Mutants of a minibinder against a bacterial uroporphyrinogen decarboxylase (URO-D) domain-containing protein

Target sequence: MFDDFVLPFLSELIAGYREMGYYIIKHTDGNIMPILEKLVSAGPHAIHSLDPQGGVDIAKAKSLVGKKVCLIGNVNCSLMQTGTDEDVIASAKYALESGMPGGGYVFSTSNCIYTGMDLRRYELMLDVWRKYGNQVF

Starting binder sequence: SDSRTYAMRIFEKDGKLWIRIIDIDDNIVIHTEIKNDDDEPDADALLVPIRAKSGKAIGFIYIIFKPKN

Predicted complex (target, then binder):
Amino acid sequence: MFDDFVLPFLSELIAGYREMGYYIIKHTDGNIMPILEKLVSAGPHAIHSLDPQGGVDIAKAKSLVGKKVCLIGNVNCSLMQTGTDEDVIASAKYALESGMPGGGYVFSTSNCIYTGMDLRRYELMLDVWRKYGNQVF
Amino acid sequence: SDSRTYAMRIFEKDGKLWIRIIDIDDNIVIHTEIKNDDDEPDADALLVPIRAKSGKAIGFIYIIFKPKN
């Protein structure tokens, strides 16, 4: 299904916008590990989400495609609402440790920030990034 | 060859979708509304749906324009 109907269309769309000078971020929820390399082959500059709740391990994604595409993510959004402060810190540290080596990484939550999200938790996440995000070789 | 990372936030404000990217010193690199490409196809940042033959949206791409400094 994806290979026959979505991927050729996606590749053509991305190529068109790249030709116009856009930088392409493909946001994809869910468990993308089975299609990760095919998503990258479509030509986006970056892949955003890498949702831990979808079963995606950013370290694995980095090892598979990290030299081909920028990874953006993947601090677990649900921990921002329901987790402890320690859970948020651990998620942020894991994302940084997994994504930063070799470059090609942007720190972010796995999904968008919506109205009602606890901004204190978001700032906590950013504090981790501020402390560790400048230590990549 | 810069070894620093950037942080990105995609967020909703007043029913509109925004993207912000900052560097480690908290300088804003990108801060713009993400527009629907059906409405403003030449916008600096676009949300582009992936559509089936029926016209039904089946996924989305975020697209940002990276202007030269």

All structures and outcomes here reflect how a structure prediction model sees the interface, and none is a laboratory measurement.

1. The first mutant combines Glu12Trp and Ile50Phe. In the starting binder, the initial parent, Glu12 pairs its backbone with target Ile113, and Ile50 rests against target Leu10 and Lys26. Predicted binding is about the same, so neither mutation is kept. Trp12 adds contact with target Tyr114, and Phe50 trades target Lys26 for Val6 and Phe9. Losses elsewhere, including binder Val48 against target Leu13, may offset these gains.

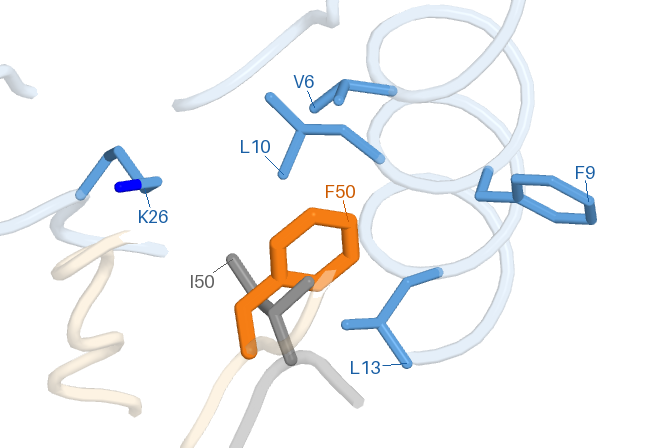
Ile50Phe beside target Val6, Phe9, Leu10, Leu13 and Lys26, with the old side chain gray, the new one orange and target residues blue. Throughout, dashed lines are the polar contacts of just the one model drawn; a bond that most other predictions lack is treated as absent in the text.

2. Arg9Gln alters a residue of the binder's first strand that lies against target Ile113 and Tyr122. Predicted binding hardly changes, and the parent stays. Gln9 gives up Ile113 but hydrogen-bonds to Tyr122, plausibly an even exchange.

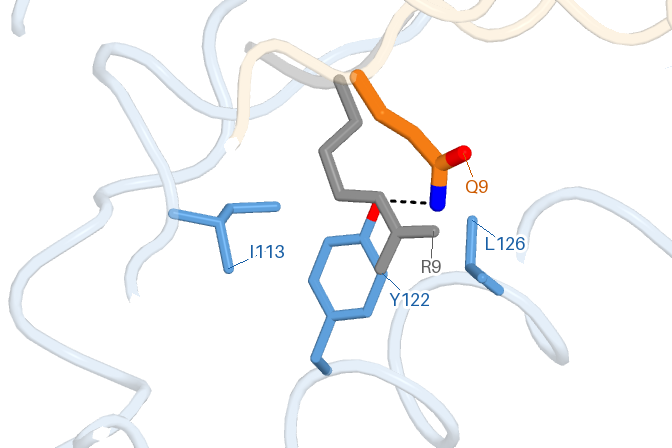
Arg9Gln with target Ile113, Tyr122 and Leu126.

3. Met8Gln and Ile10Trp change the same strand. Met8 sits among target His48, Ile72 and Ser108, Ile10 touches target Cys112, and both form backbone hydrogen bonds to the target. Predicted binding is weaker, and the pair is dropped. Neither new residue can be placed reliably. A polar group in methionine's niche or crowding by tryptophan could be responsible, but the effects cannot be separated.

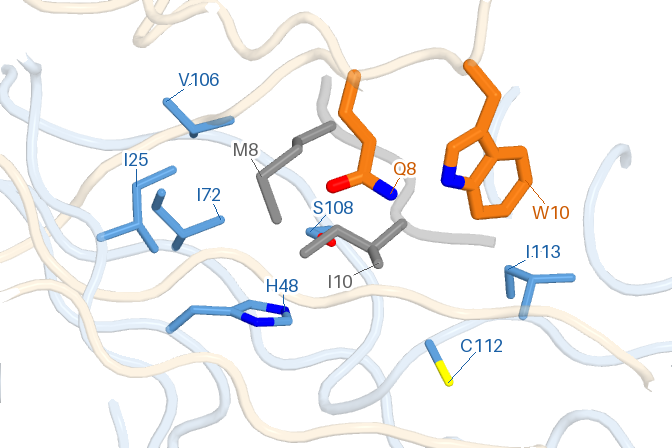
Met8Gln and Ile10Trp overlaid on the parent's pose, with target Ile25, His48, Ile72, Ser108 and Cys112.

4. Asp2Pro replaces a residue near the binder's N terminus that has no consistent target contact. Predicted binding is much stronger, and this mutant becomes the parent. Pro2 only grazes target Asn134 and Val136, too little to explain so large a gain. Removing the negative charge may matter.

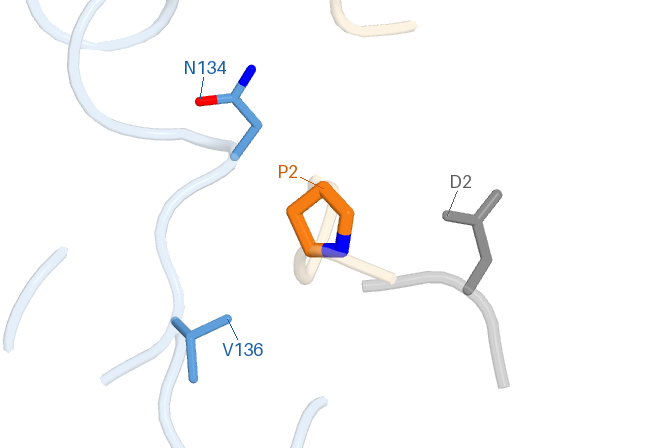
Asp2Pro near target Asn134 and Val136, with the earlier binder overlaid on the mutant's pose.

5. Arg9Gln is next paired with Phe65Arg. In this parent, Arg9 touches and hydrogen-bonds to target Tyr122, while Phe65, just past the fifth strand, leans on target Tyr22. The pair gives stronger predicted binding, and both are carried forward. Gln9 hydrogen-bonds to target Thr109 and the Asn111 backbone, and Arg65 adds a hydrogen bond to Tyr22 while still lying against it. Binder Glu12 and Arg20 gain bonds to target Thr115 and Tyr122, respectively. This polar network probably helps, though neither mutation can be credited alone.

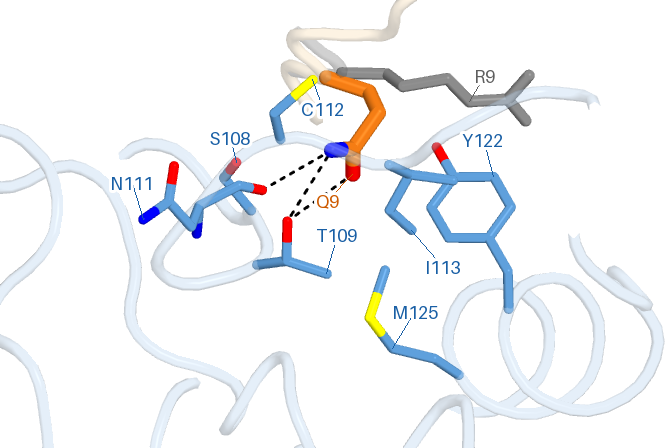
Arg9Gln with target Thr109, Asn111, Ile113 and Tyr122.

6. Ile10Val shortens a side chain touching target Cys112. Predicted binding holds level, and Ile10 stays. Valine preserves that contact and the backbone bond to target Ile113, suggesting that either β-branched residue suits this strand.

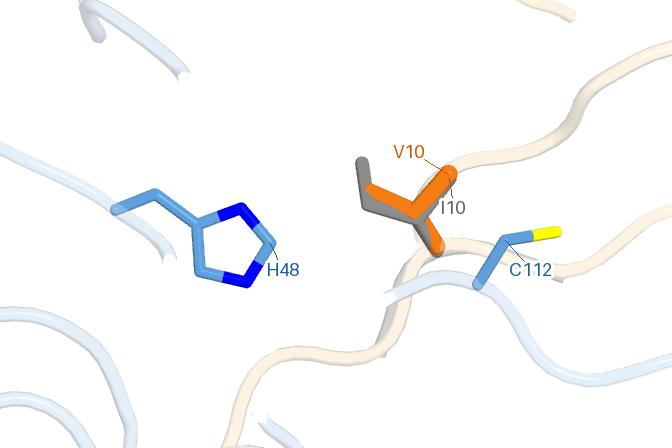
Ile10Val with target His48 and Cys112.

7. Arg51Gly removes a fourth-strand side chain that just brushes target Phe9. Weaker predicted binding follows, so Arg51 is retained. Gly51 has no consistent contact, and nearby binder Val48 and Ile50 lose target Leu13 and Lys26, respectively. Glycine's flexibility may loosen the strand that positions them.

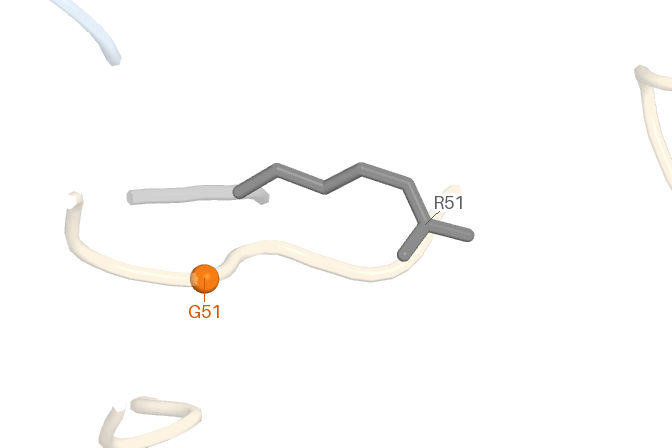
Arg51Gly, with no target residue close enough to draw.

8. Thr5Asn accompanies Gln9Arg. Thr5, in the N-terminal loop, touches target Met100 and bonds through its backbone to target Trp129 and Gly133, while Gln9 bonds to target Thr109 and Asn111. Predicted binding is similar, and the parent stands. Asn5 touches and hydrogen-bonds to Trp129 and Gly133. Arg9 touches only target Tyr122, and the bonds that binder Glu12 and Arg20 gained in mutant 5 disappear. Either Asn5 compensates or, as mutant 2 suggests, arginine and glutamine serve about equally.

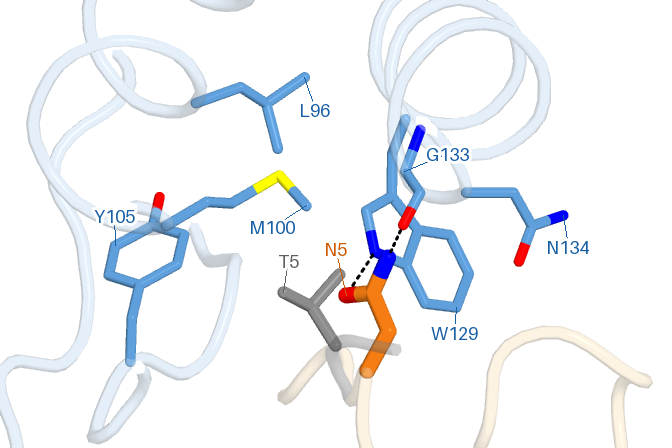
Thr5Asn with target Met100, Tyr105, Trp129 and Gly133.

9. Ile22Met and Phe60Trp alter the second and fifth strands. Ile22 meets target Trp129, and the Phe60 backbone bonds to target Lys26. There is little change in predicted binding, and neither is adopted. Met22 additionally reaches target Leu126, while Trp60 keeps only the backbone bond, so its larger ring seems to find nothing to engage.

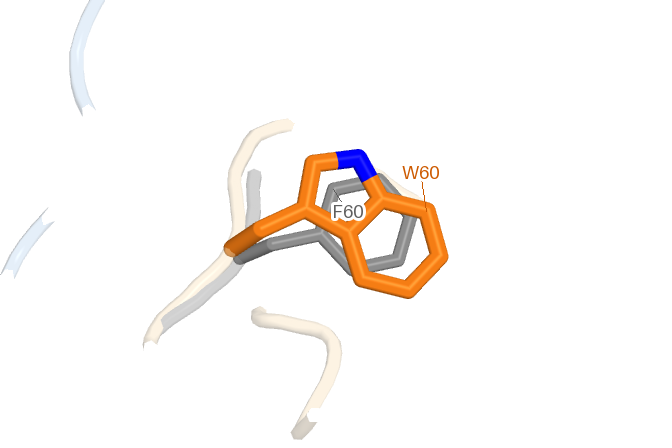
Phe60Trp, with no target residue within drawing range.

10. Asp26Gln neutralizes a loop residue that forms a salt bridge with target Arg130. Predicted binding remains comparable, and Asp26 stays. Gln26 lies against Arg130 and hydrogen-bonds to it, apparently an adequate substitute for the charge pair.

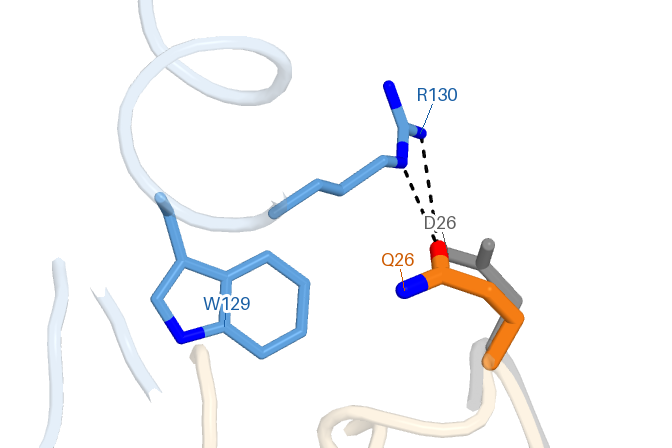
Asp26Gln with target Trp129 and Arg130.

11. Pro2Leu replaces the proline that skims target Asn134 and Val136. Predicted binding is essentially unchanged, and Pro2 is kept. Leu2 makes only glancing contact with Val136, which suggests that the gain in mutant 4 does not require proline's rigid ring.

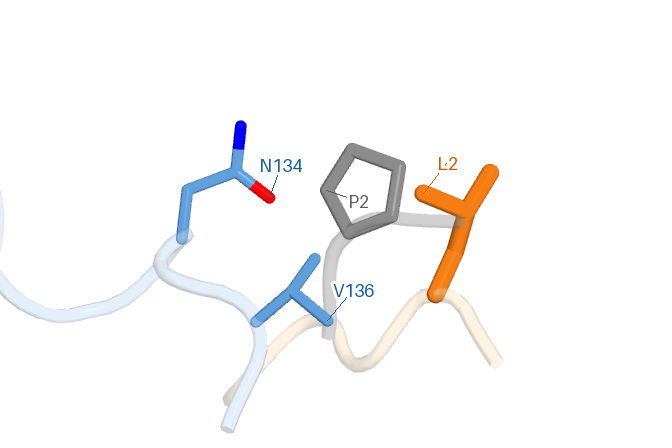
Pro2Leu with target Asn134 and Val136.

12. Pro2Ser changes the same lightly engaged proline, together with Tyr6Trp at a loop residue whose backbone pairs with target Phe107. The mutant roughly matches the parent in predicted binding and is not adopted. Ser2 has no lasting contact, and Trp6 keeps just the backbone bond. Unless Trp6 masks a loss, the benefit at position 2 probably comes from the absence of aspartate.

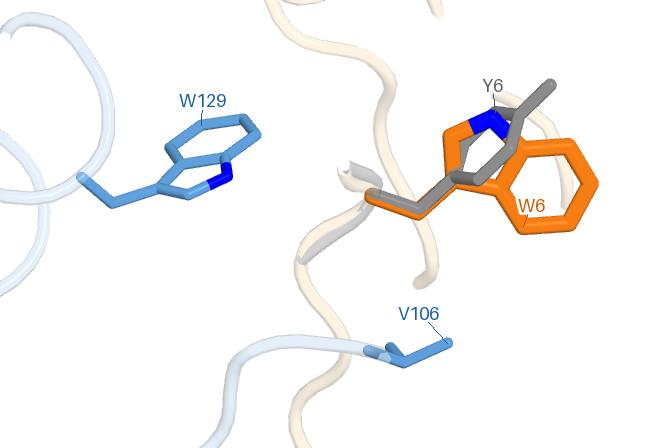
Tyr6Trp with target Val106 and Trp129.

13. Ser1Val changes the binder's first residue, which lightly contacts target Val136. Predicted binding is weaker, and Ser1 remains. Val1 touches Val136 just as lightly, so the contacts do not explain the result.

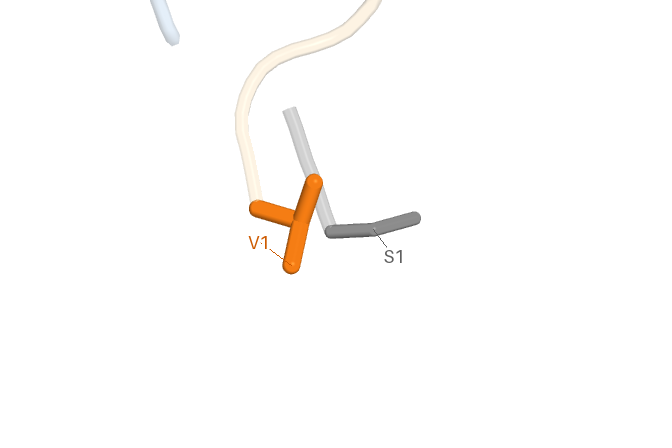
Ser1Val, with no target residue near enough to show.

14. Gln9Met removes the amide that bonds to target Thr109 and Asn111, beside target Ile113 and Tyr122. This mutant has weaker predicted binding and is set aside. Met9 touches only Tyr122, and binder Arg20 loses its bond to that tyrosine. Arginine loses these same bonds in mutant 8 without a net penalty, so the site may favor a polar side chain more than any particular bond.

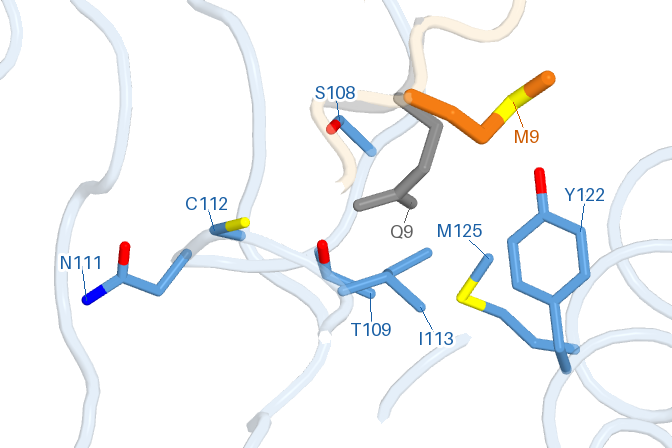
Gln9Met with target Thr109, Asn111, Ile113 and Tyr122.

15. Asp23Pro alters a loop residue in marginal contact with target Trp129. Binding is predicted to be weaker, and Asp23 is retained. Pro23 is equally marginal. Although binder Ile24 gains target Asn134, binder Thr5 loses target Met100 and its bond to Trp129, and binder Met8 no longer nestles against target Ser108. Proline may constrain the loop in a way that shifts neighboring segments.

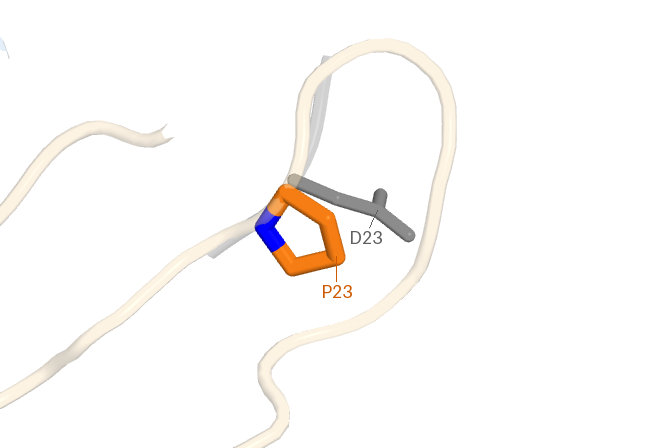
Asp23Pro, with no target residue close enough to appear.

16. Ile63Ala trims a fifth-strand side chain lodged against target Tyr17, Tyr22 and Ile24. Predicted binding is stronger, and the mutation is kept. Ala63 still touches both tyrosines but no longer reaches target Ile24. Lost contact does not itself explain a gain, but a smaller residue may let this strand settle more comfortably against the target.

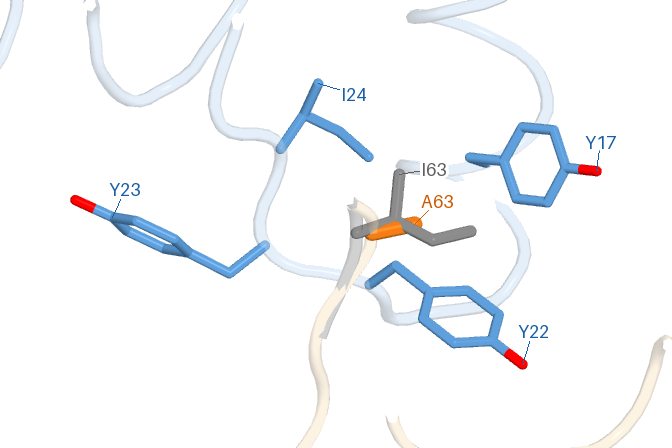
Ile63Ala with target Tyr17, Tyr22, Tyr23 and Ile24.

The best design overall is mutant 16, which carries Asp2Pro, Arg9Gln, Ile63Ala and Phe65Arg. Its interface is modelled with confidence, and its predicted binding is much stronger than that of the starting binder.

Final binder sequence: SPSRTYAMQIFEKDGKLWIRIIDIDDNIVIHTEIKNDDDEPDADALLVPIRAKSGKAIGFIYAIRKPKN

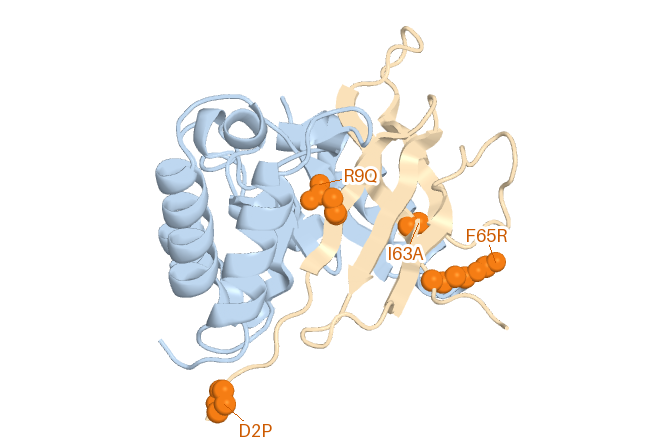
The final complex, with the target pale blue, the binder pale orange and the side chains that differ from the start as orange spheres.

Against this target, the predictions favor a binder that pairs its backbone with the target's strands. Binder residues 6 to 12 bond to target Phe107, Ile113 and Thr115, and residues 60 to 64 bond to target Tyr23, Ile25 and Lys26. Hydrophobic side chains flank these pairings: Met8 against target His48 and Ile72, isoleucine or valine at position 10 against target Cys112, and binder Ile22 and Ile24 against target Trp129. Binder Leu46, Val48 and Ile50 cover the target helix bearing Leu10, Leu13 and Tyr17.

The predictions also favor a polar residue such as glutamine or arginine at binder position 9, a small one at 63, and proline or leucine over aspartate at 2. Position 26 accepts a charged or neutral hydrogen-bonding partner for target Arg130. Arginine at 65 appears to suit target Tyr22, although its introduction is tested only jointly with Gln9. Larger aromatics at 6, 12, 50 and 60 bring no predicted gain in the combinations tried. The changes to avoid are glycine at 51, proline at 23, methionine at 9, valine at 1, and Met8Gln together with Ile10Trp.